A binder for this site on single-stranded DNA-binding protein has to cover β-strands and adjoining loops where nonpolar side chains lie among charged ones. The chemical problem is to shield the former from water without leaving the latter buried and unpaired.

Target sequence: MQQIPVDTNGATLMVATPPQPKYSNPKTQERAADRGTGELLSTLDVLFVKDGNAEVVRVAVAESAISGELPMGAPVALTGLIARPWENEFNGQKRHGISFRAVAVMAVDAGGSKNIKAA

Starting nanobody (VHH), the first working design: QVQLVESGGGVVQPGRSLRLSCAASGFTSLIIRMGWYRQAPGKQRELVARIIILAGMTNYADSVKGRFTISRDNSKNTMYLQMNSLKPEDTAVYYCAAKALVRGRLSYPHWGQGTQVTVSS

In silico complex, binder last:
Amino acid sequence: MQQIPVDTNGATLMVATPPQPKYSNPKTQERAADRGTGELLSTLDVLFVKDGNAEVVRVAVAESAISGELPMGAPVALTGLIARPWENEFNGQKRHGISFRAVAVMAVDAGGSKNIKAA
Amino acid sequence: QVQLVESGGGVVQPGRSLRLSCAASGFTSLIIRMGWYRQAPGKQRELVARIIILAGMTNYADSVKGRFTISRDNSKNTMYLQMNSLKPEDTAVYYCAAKALVRGRLSYPHWGQGTQVTVSS
């Protein structure tokens, strides 16, 4: 299974950590880029609140697809959010997780604590 | 070292009030969620009240809704539980819990040591 669409309808989304550059090689500061478009990627941490539950996920997105100011606590909308399971080995131990990618991220009007829909 | 310190527990008569406090220290990253849980003898630990810091959203167990109020002092990293109209069934050990942001995820819960609340004649 390569990708799993994530439904954000009905969720309140807020910035937990503002967008920052994603690096493919932190030592050389080489930027990570989308393999298909060549666009440079950034990551942000997003707080998801739905049905009284909260989770935080780290989301990658093209820098060109970030709209508006996204300080910590800002309401946001995500479009095209997908989850991709991954597995690798480190020191003989299997590790696994889920990475997240969005097509776009945009700030939502500041007056609303009820920012529950994608742009 | 991360530490949660509870205070305010005690023995009170039914109908009286108590205010619990939970002081958080030693967190190097943003605290995302704080809450109160309780455990009576022979029962599972249950959520009493929770606050999601960034969202300002609170949740209460049905059994305490309208009687208990969770609040937070942003300047002190301290959370409170105001417990009004106490009933004998509120008797339990009350635990403070917190989760922080760690590398794009919520941390494992950090727990306090618990404080006893006893409501009896």

All structures and outcomes here came from a structural model and remain plausible but untested predictions. Numbering runs sequentially along each chain, with no antibody scheme, and every edit was to the binder.

## Design 1

In p.Leu54Met/p.Arg105Val, the original CDR2 leucine lay against target Ala16, Leu47 and Met72, while the CDR3 arginine grazed target Val56 and Ile98. The variant was inferior by the score and was dropped. It had no reliable pose, though flexible methionine may have fitted less snugly than branched leucine.

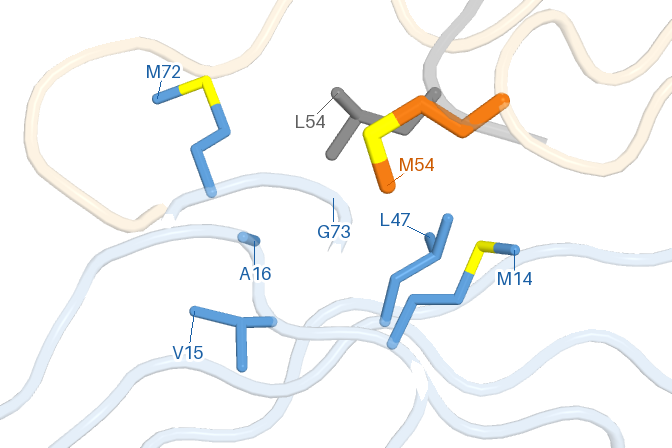
The p.Leu54Met edit near target Ala16, Leu47 and Met72, with the old side chain gray, the new one orange and target residues blue. The close-ups each come from a single predicted structure, whose polar contacts are dashed; the discussion ignores those that don't recur across predictions.

## Design 2

Before p.Gly104Arg/p.Arg105Thr, the CDR3 glycine lightly touched target Asp45, Val56, Val57 and Arg58, and the arginine skimmed target Val56 and Ile98. By the score, this pair was inferior. Its placement was uncertain, and an arginine at 104 might have crowded the strand or repelled target Arg58.

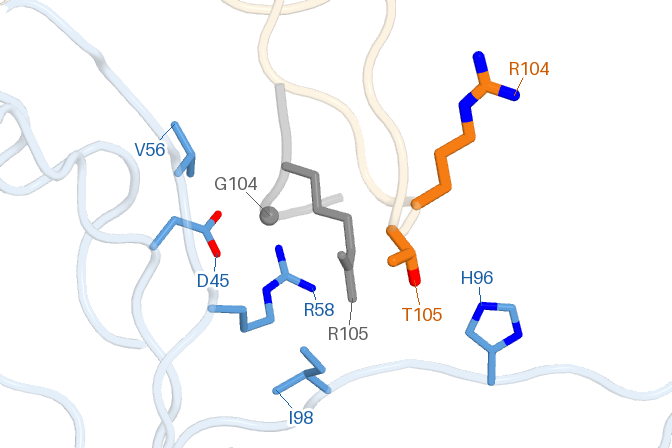
The p.Gly104Arg/p.Arg105Thr variant laid onto the earlier pose, by target Asp45, Val56 and Arg58.

## Design 3

The edits p.Leu101Phe/p.Arg105Phe replaced two CDR3 residues at target Val56, the leucine packed against it and the arginine just reaching it. The result was inferior by the score. No dependable complex emerged, perhaps because two rigid rings were hard to accommodate.

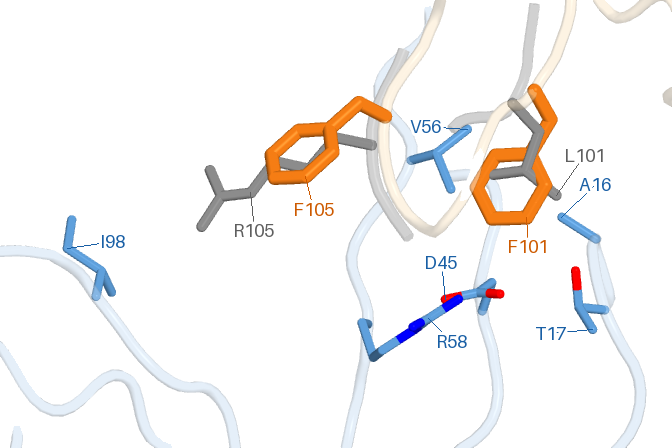
The p.Leu101Phe/p.Arg105Phe edits beside target Ala16, Val56 and Ile98.

## Design 4

In CDR1, p.Leu30Pro changed a residue resting on target Met72. This proved superior by the score and became the working design. Proline kept the contact, and binder Leu101 gained packing on target Ala16. Because its ring restricts the backbone, proline may have steadied the loop while still offering a nonpolar surface.

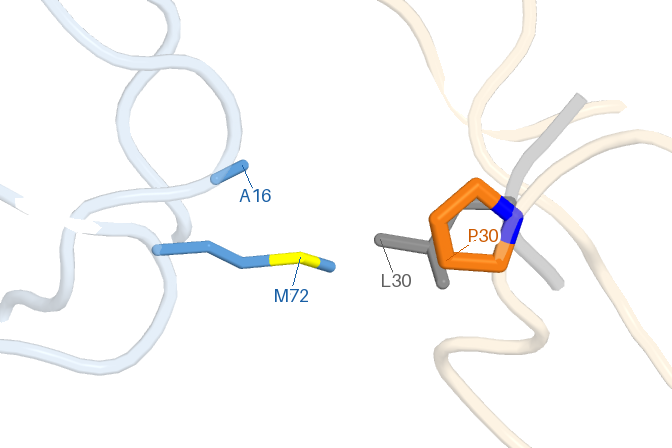
The p.Leu30Pro edit with target Ala16 and Met72.

## Design 5

Two arginines changed in p.Arg33Ile/p.Arg50Lys: Arg33 in CDR1 had no persistent target contact, and Arg50 in CDR2 hydrogen-bonded to the backbone of target Gly52. Far superior by the score, the pair was carried forward.

Lys50 preserved the hydrogen bond, and Ile33 brushed target Ala54. Binder Leu54 picked up packing on target Ala16 and Gly73, as did binder Leu106 on target Glu55. Shedding two bulky guanidinium groups may have let the loops settle closer, although neither edit could be credited alone.

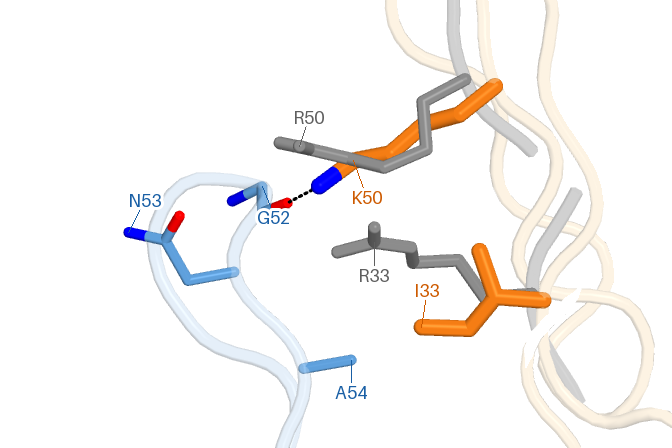
The p.Arg33Ile/p.Arg50Lys edits near target Gly52, Asn53 and Ala54.

## Design 6

With p.Ala55Leu/p.Arg105Met, the outgoing CDR2 alanine had faint contact with target Met14, Leu47 and Val49, and the arginine with target Val56. This design was far inferior by the score. It could not be placed reliably, possibly because leucine needed more room than position 55 offered.

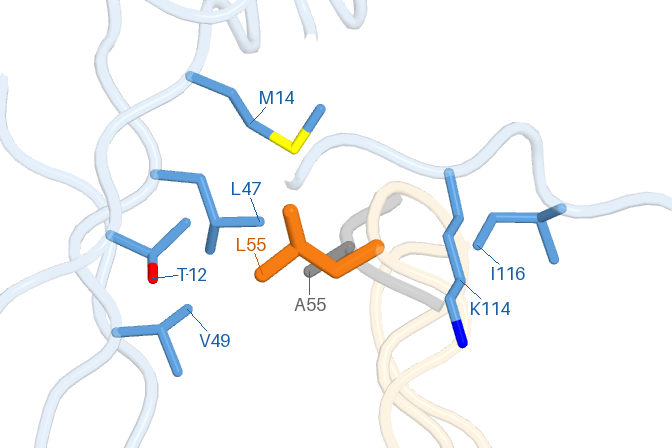
The p.Ala55Leu edit among target Met14, Leu47 and Val49.

## Design 7

The pair p.Ile33Val/p.Val102Gly trimmed an isoleucine that grazed target Ala54 and a CDR3 valine with no lasting target contact. It was superior by the score and took over as the working design.

Val33 still grazed target Ala54, and Gly102 just reached target Asp45. Binder Gly104 gained a backbone hydrogen bond to that aspartate, and binder Leu106 added packing on target Ala54, although binder Arg103 came near the like-charged target Arg58. Glycine's backbone freedom may have let CDR3 reseat, but its effect was not isolated.

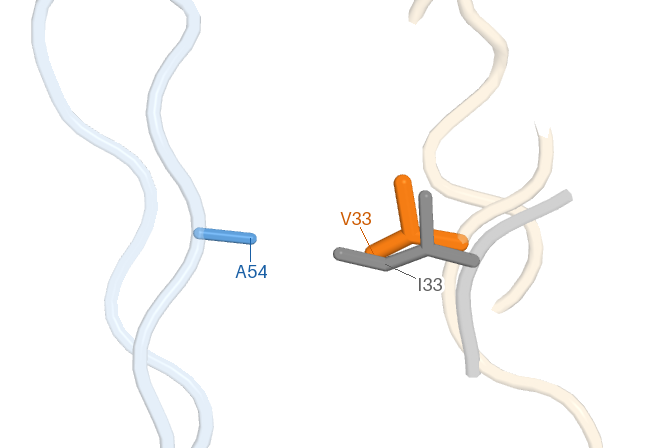
The p.Ile33Val edit next to target Ala54.

## Design 8

The single edit p.Leu106Tyr replaced a CDR3 leucine lying across target Ala54, Glu55 and Val56. By the score it was far inferior. No trustworthy pose remained, suggesting that this stretch of strand suited a compact aliphatic group better than a long, polar-tipped ring.

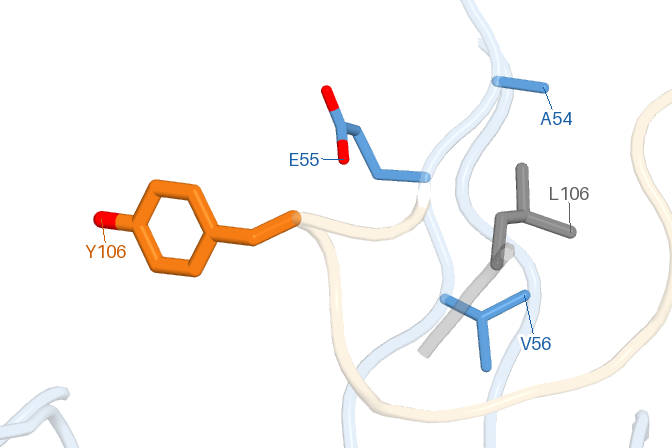
The p.Leu106Tyr variant overlaid on the earlier pose, with target Ala54, Glu55 and Val56.

## Design 9

In p.Ile32Leu, a CDR1 residue seated on target Leu47 gave way to its isomer. The two designs were about level by the score, so Ile32 stayed. Leucine only skimmed target Ala16, Val56 and Met72, and binder Leu54 lost its packing on target Ala16. These thinner contacts did not explain the tie.

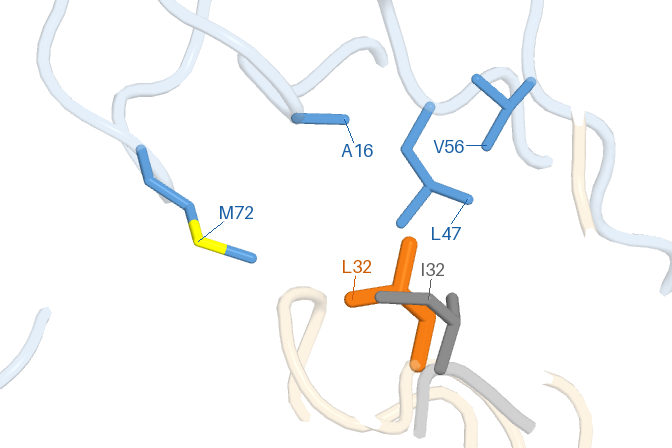
The p.Ile32Leu edit amid target Ala16, Leu47, Val56 and Met72.

## Design 10

Ahead of p.Gly102Arg/p.Arg103Gln, the glycine brushed target Asp45 and the arginine sat near target Arg58. The score was essentially unchanged, and the working design stood. Arg102 found no steady partner, Gln103 lightly touched target Arg58, and binder Gly104 lost its hydrogen bond. Binder Leu54 also stopped packing on target Gly73. Relief of charge repulsion may have offset these losses.

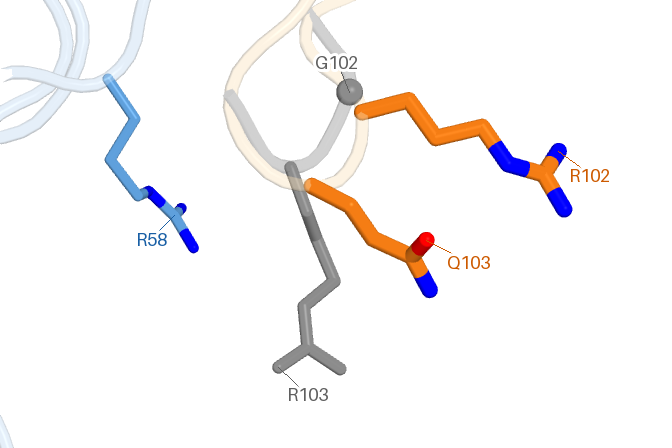
The p.Gly102Arg/p.Arg103Gln edits with target Arg58.

## Design 11

The edits p.Ile32Tyr/p.Arg105Trp put aromatics where isoleucine had pressed on target Leu47 and arginine had grazed target Val56. The variant came out far inferior by the score. Its pose was unresolved, so crowding by either ring remained a conjecture.

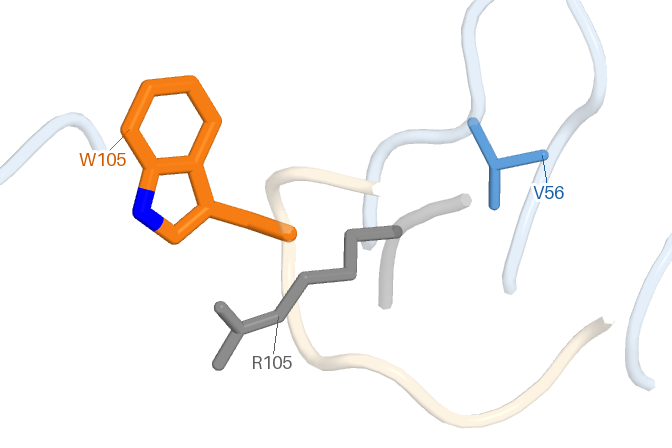
The p.Arg105Trp edit by target Val56, with the variant laid onto the earlier pose.

## Design 12

Both residues replaced in p.Leu101Ile/p.Leu106Lys packed against target Val56, with the first also on target Ala16 and the second on target Ala54 and Glu55. The pair was far inferior by the score. New contacts could not be assigned. Branching nearer the backbone at 101, or a charge over nonpolar surface at 106, could have spoiled the fit.

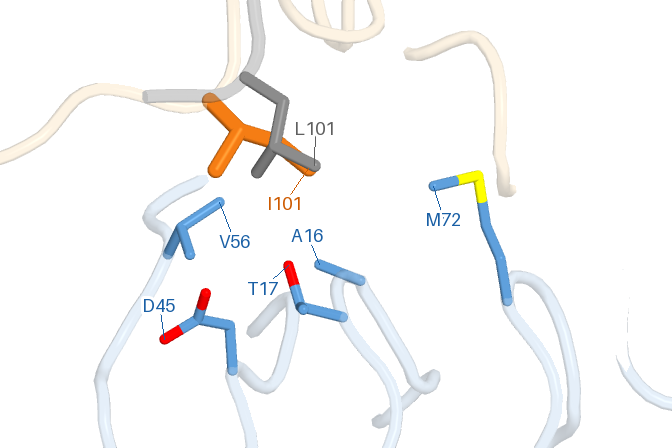
The p.Leu101Ile edit near target Ala16 and Val56.

## Design 13

In p.Ala55Tyr/p.Arg105Thr, the alanine had bordered target Met14, Leu47 and Val49, and the arginine had skimmed target Val56. Judged by the score, the result was far inferior. It lacked a credible pose, consistent with limited space at 55, though both enlargements there also came with the loss of Arg105.

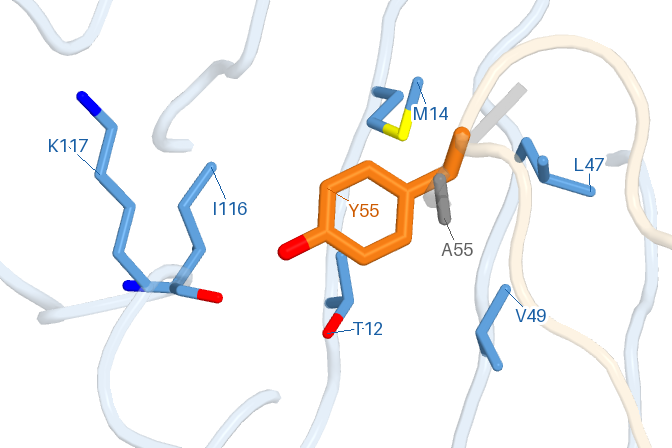
The p.Ala55Tyr edit beside target Met14, Leu47 and Val49.

## Design 14

The pair p.Leu101Tyr/p.Arg103Glu altered the leucine on target Ala16 and Val56 and reversed the charge near target Arg58. It ranked far inferior by the score, with no settled pose. Glutamate could in principle have paired with that arginine, but any benefit may have been outweighed by tyrosine's bulk.

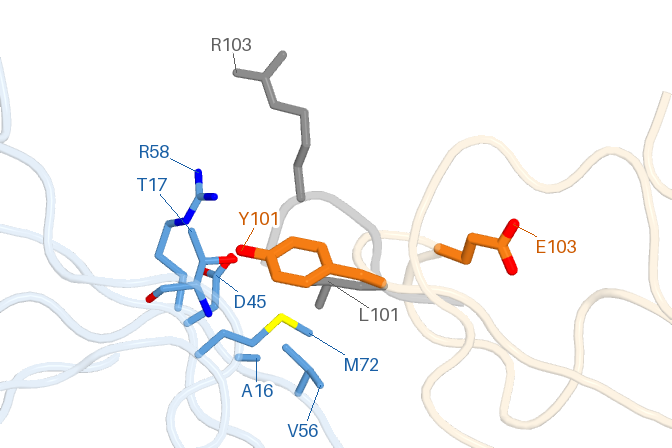
The p.Leu101Tyr/p.Arg103Glu variant set onto the earlier pose, near target Ala16, Val56 and Arg58.

## Design 15

Before p.Arg103Trp/p.Gly104Gln, the arginine lay near target Arg58 and the glycine made its backbone hydrogen bond to target Asp45. This variant was far inferior by the score. As with arginine at 104, placement was unreliable, hinting that the loop needed glycine there, though tryptophan may have contributed.

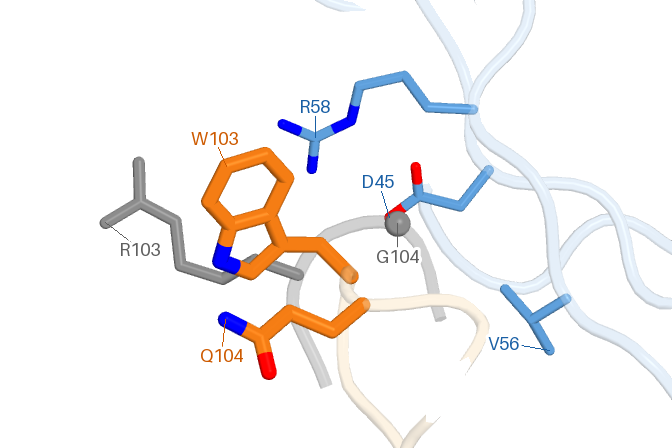
The p.Arg103Trp/p.Gly104Gln variant overlaid on the earlier pose, with target Asp45, Val56 and Arg58.

## Design 16

The edits p.Leu54Tyr/p.Arg105Ala replaced a leucine nestled among target Ala16, Leu47, Met72 and Gly73 and an arginine brushing target Val56. By the score, the design was far inferior. Ala105 kept the light contact, but Tyr54 packed only against target Met72. The ring probably could not settle where leucine had.

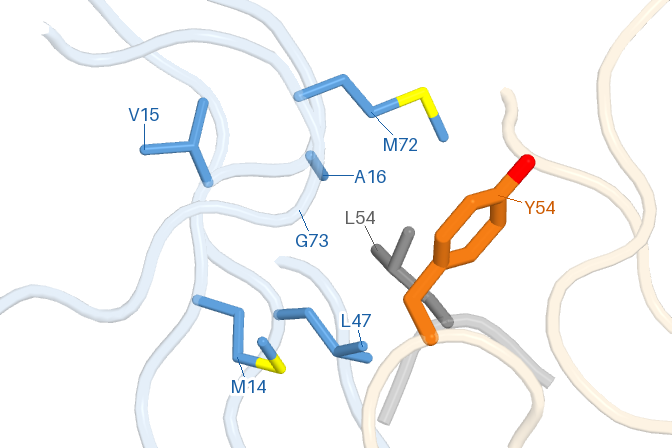
The p.Leu54Tyr edit among target Ala16, Leu47, Met72 and Gly73.

## Design 17

In p.Arg105Lys/p.Leu106Phe, the arginine had grazed target Val56 and the leucine had covered target Ala54, Glu55 and Val56. The outcome was far inferior by the score. Lys105 retained the charge and the glancing contact, whereas Phe106 merely skimmed target Glu55. Together with the tyrosine result at 106, this pointed to aromatic shape as the likelier problem.

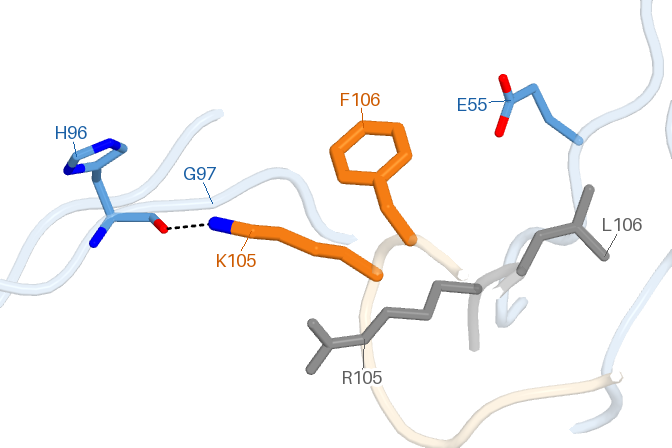
The p.Arg105Lys/p.Leu106Phe edits near target Glu55, His96 and Gly97, with the old binder laid onto the new pose.

## What the predictions favored

Design 7 was the best overall, far superior to the start by the score and with a confidently modelled interface. It carried p.Leu30Pro/p.Arg33Val/p.Arg50Lys/p.Val102Gly.

Final sequence: QVQLVESGGGVVQPGRSLRLSCAASGFTSPIIVMGWYRQAPGKQRELVAKIIILAGMTNYADSVKGRFTISRDNSKNTMYLQMNSLKPEDTAVYYCAAKALGRGRLSYPHWGQGTQVTVSS

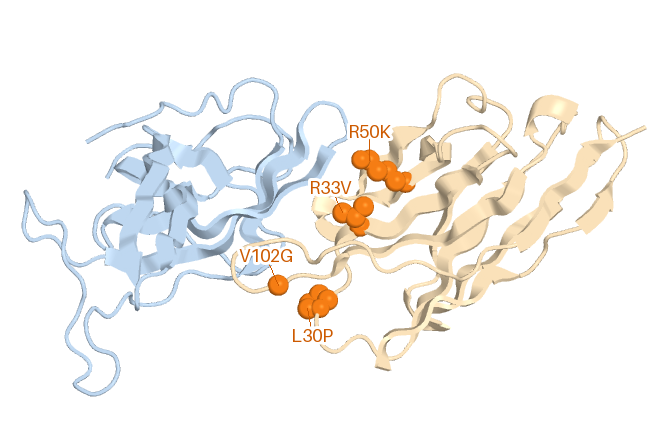
The final complex, with the target pale blue, the binder pale orange and side chains that differ from the start as orange spheres.

The predictions favored an interface built mainly from aliphatic side chains. Binder Leu54 occupied the patch around target Ala16, Leu47 and Met72, while binder Leu101 and Leu106 shared target Val56. Around them, binder Pro30 met target Met72, binder Ile32 met target Leu47, and the unedited binder Ile52 and Met57 covered target Val49. Polar anchors ran from binder Lys50 to the backbone of target Gly52, and from the backbone of binder Gly104 to target Asp45.

On the binder, the preferred combination had proline at 30, a small nonpolar residue at 33, lysine at 50 and glycine at 102, with some latitude at 32, 102 and 103. The predictions argued against aromatics at 54, 101 or 106, and against enlarging Ala55 or Gly104, although among these only position 106 was tested alone. Every design that replaced Arg105 was inferior, but each carried a second edit, so keeping it was the cautious choice rather than a demonstrated need.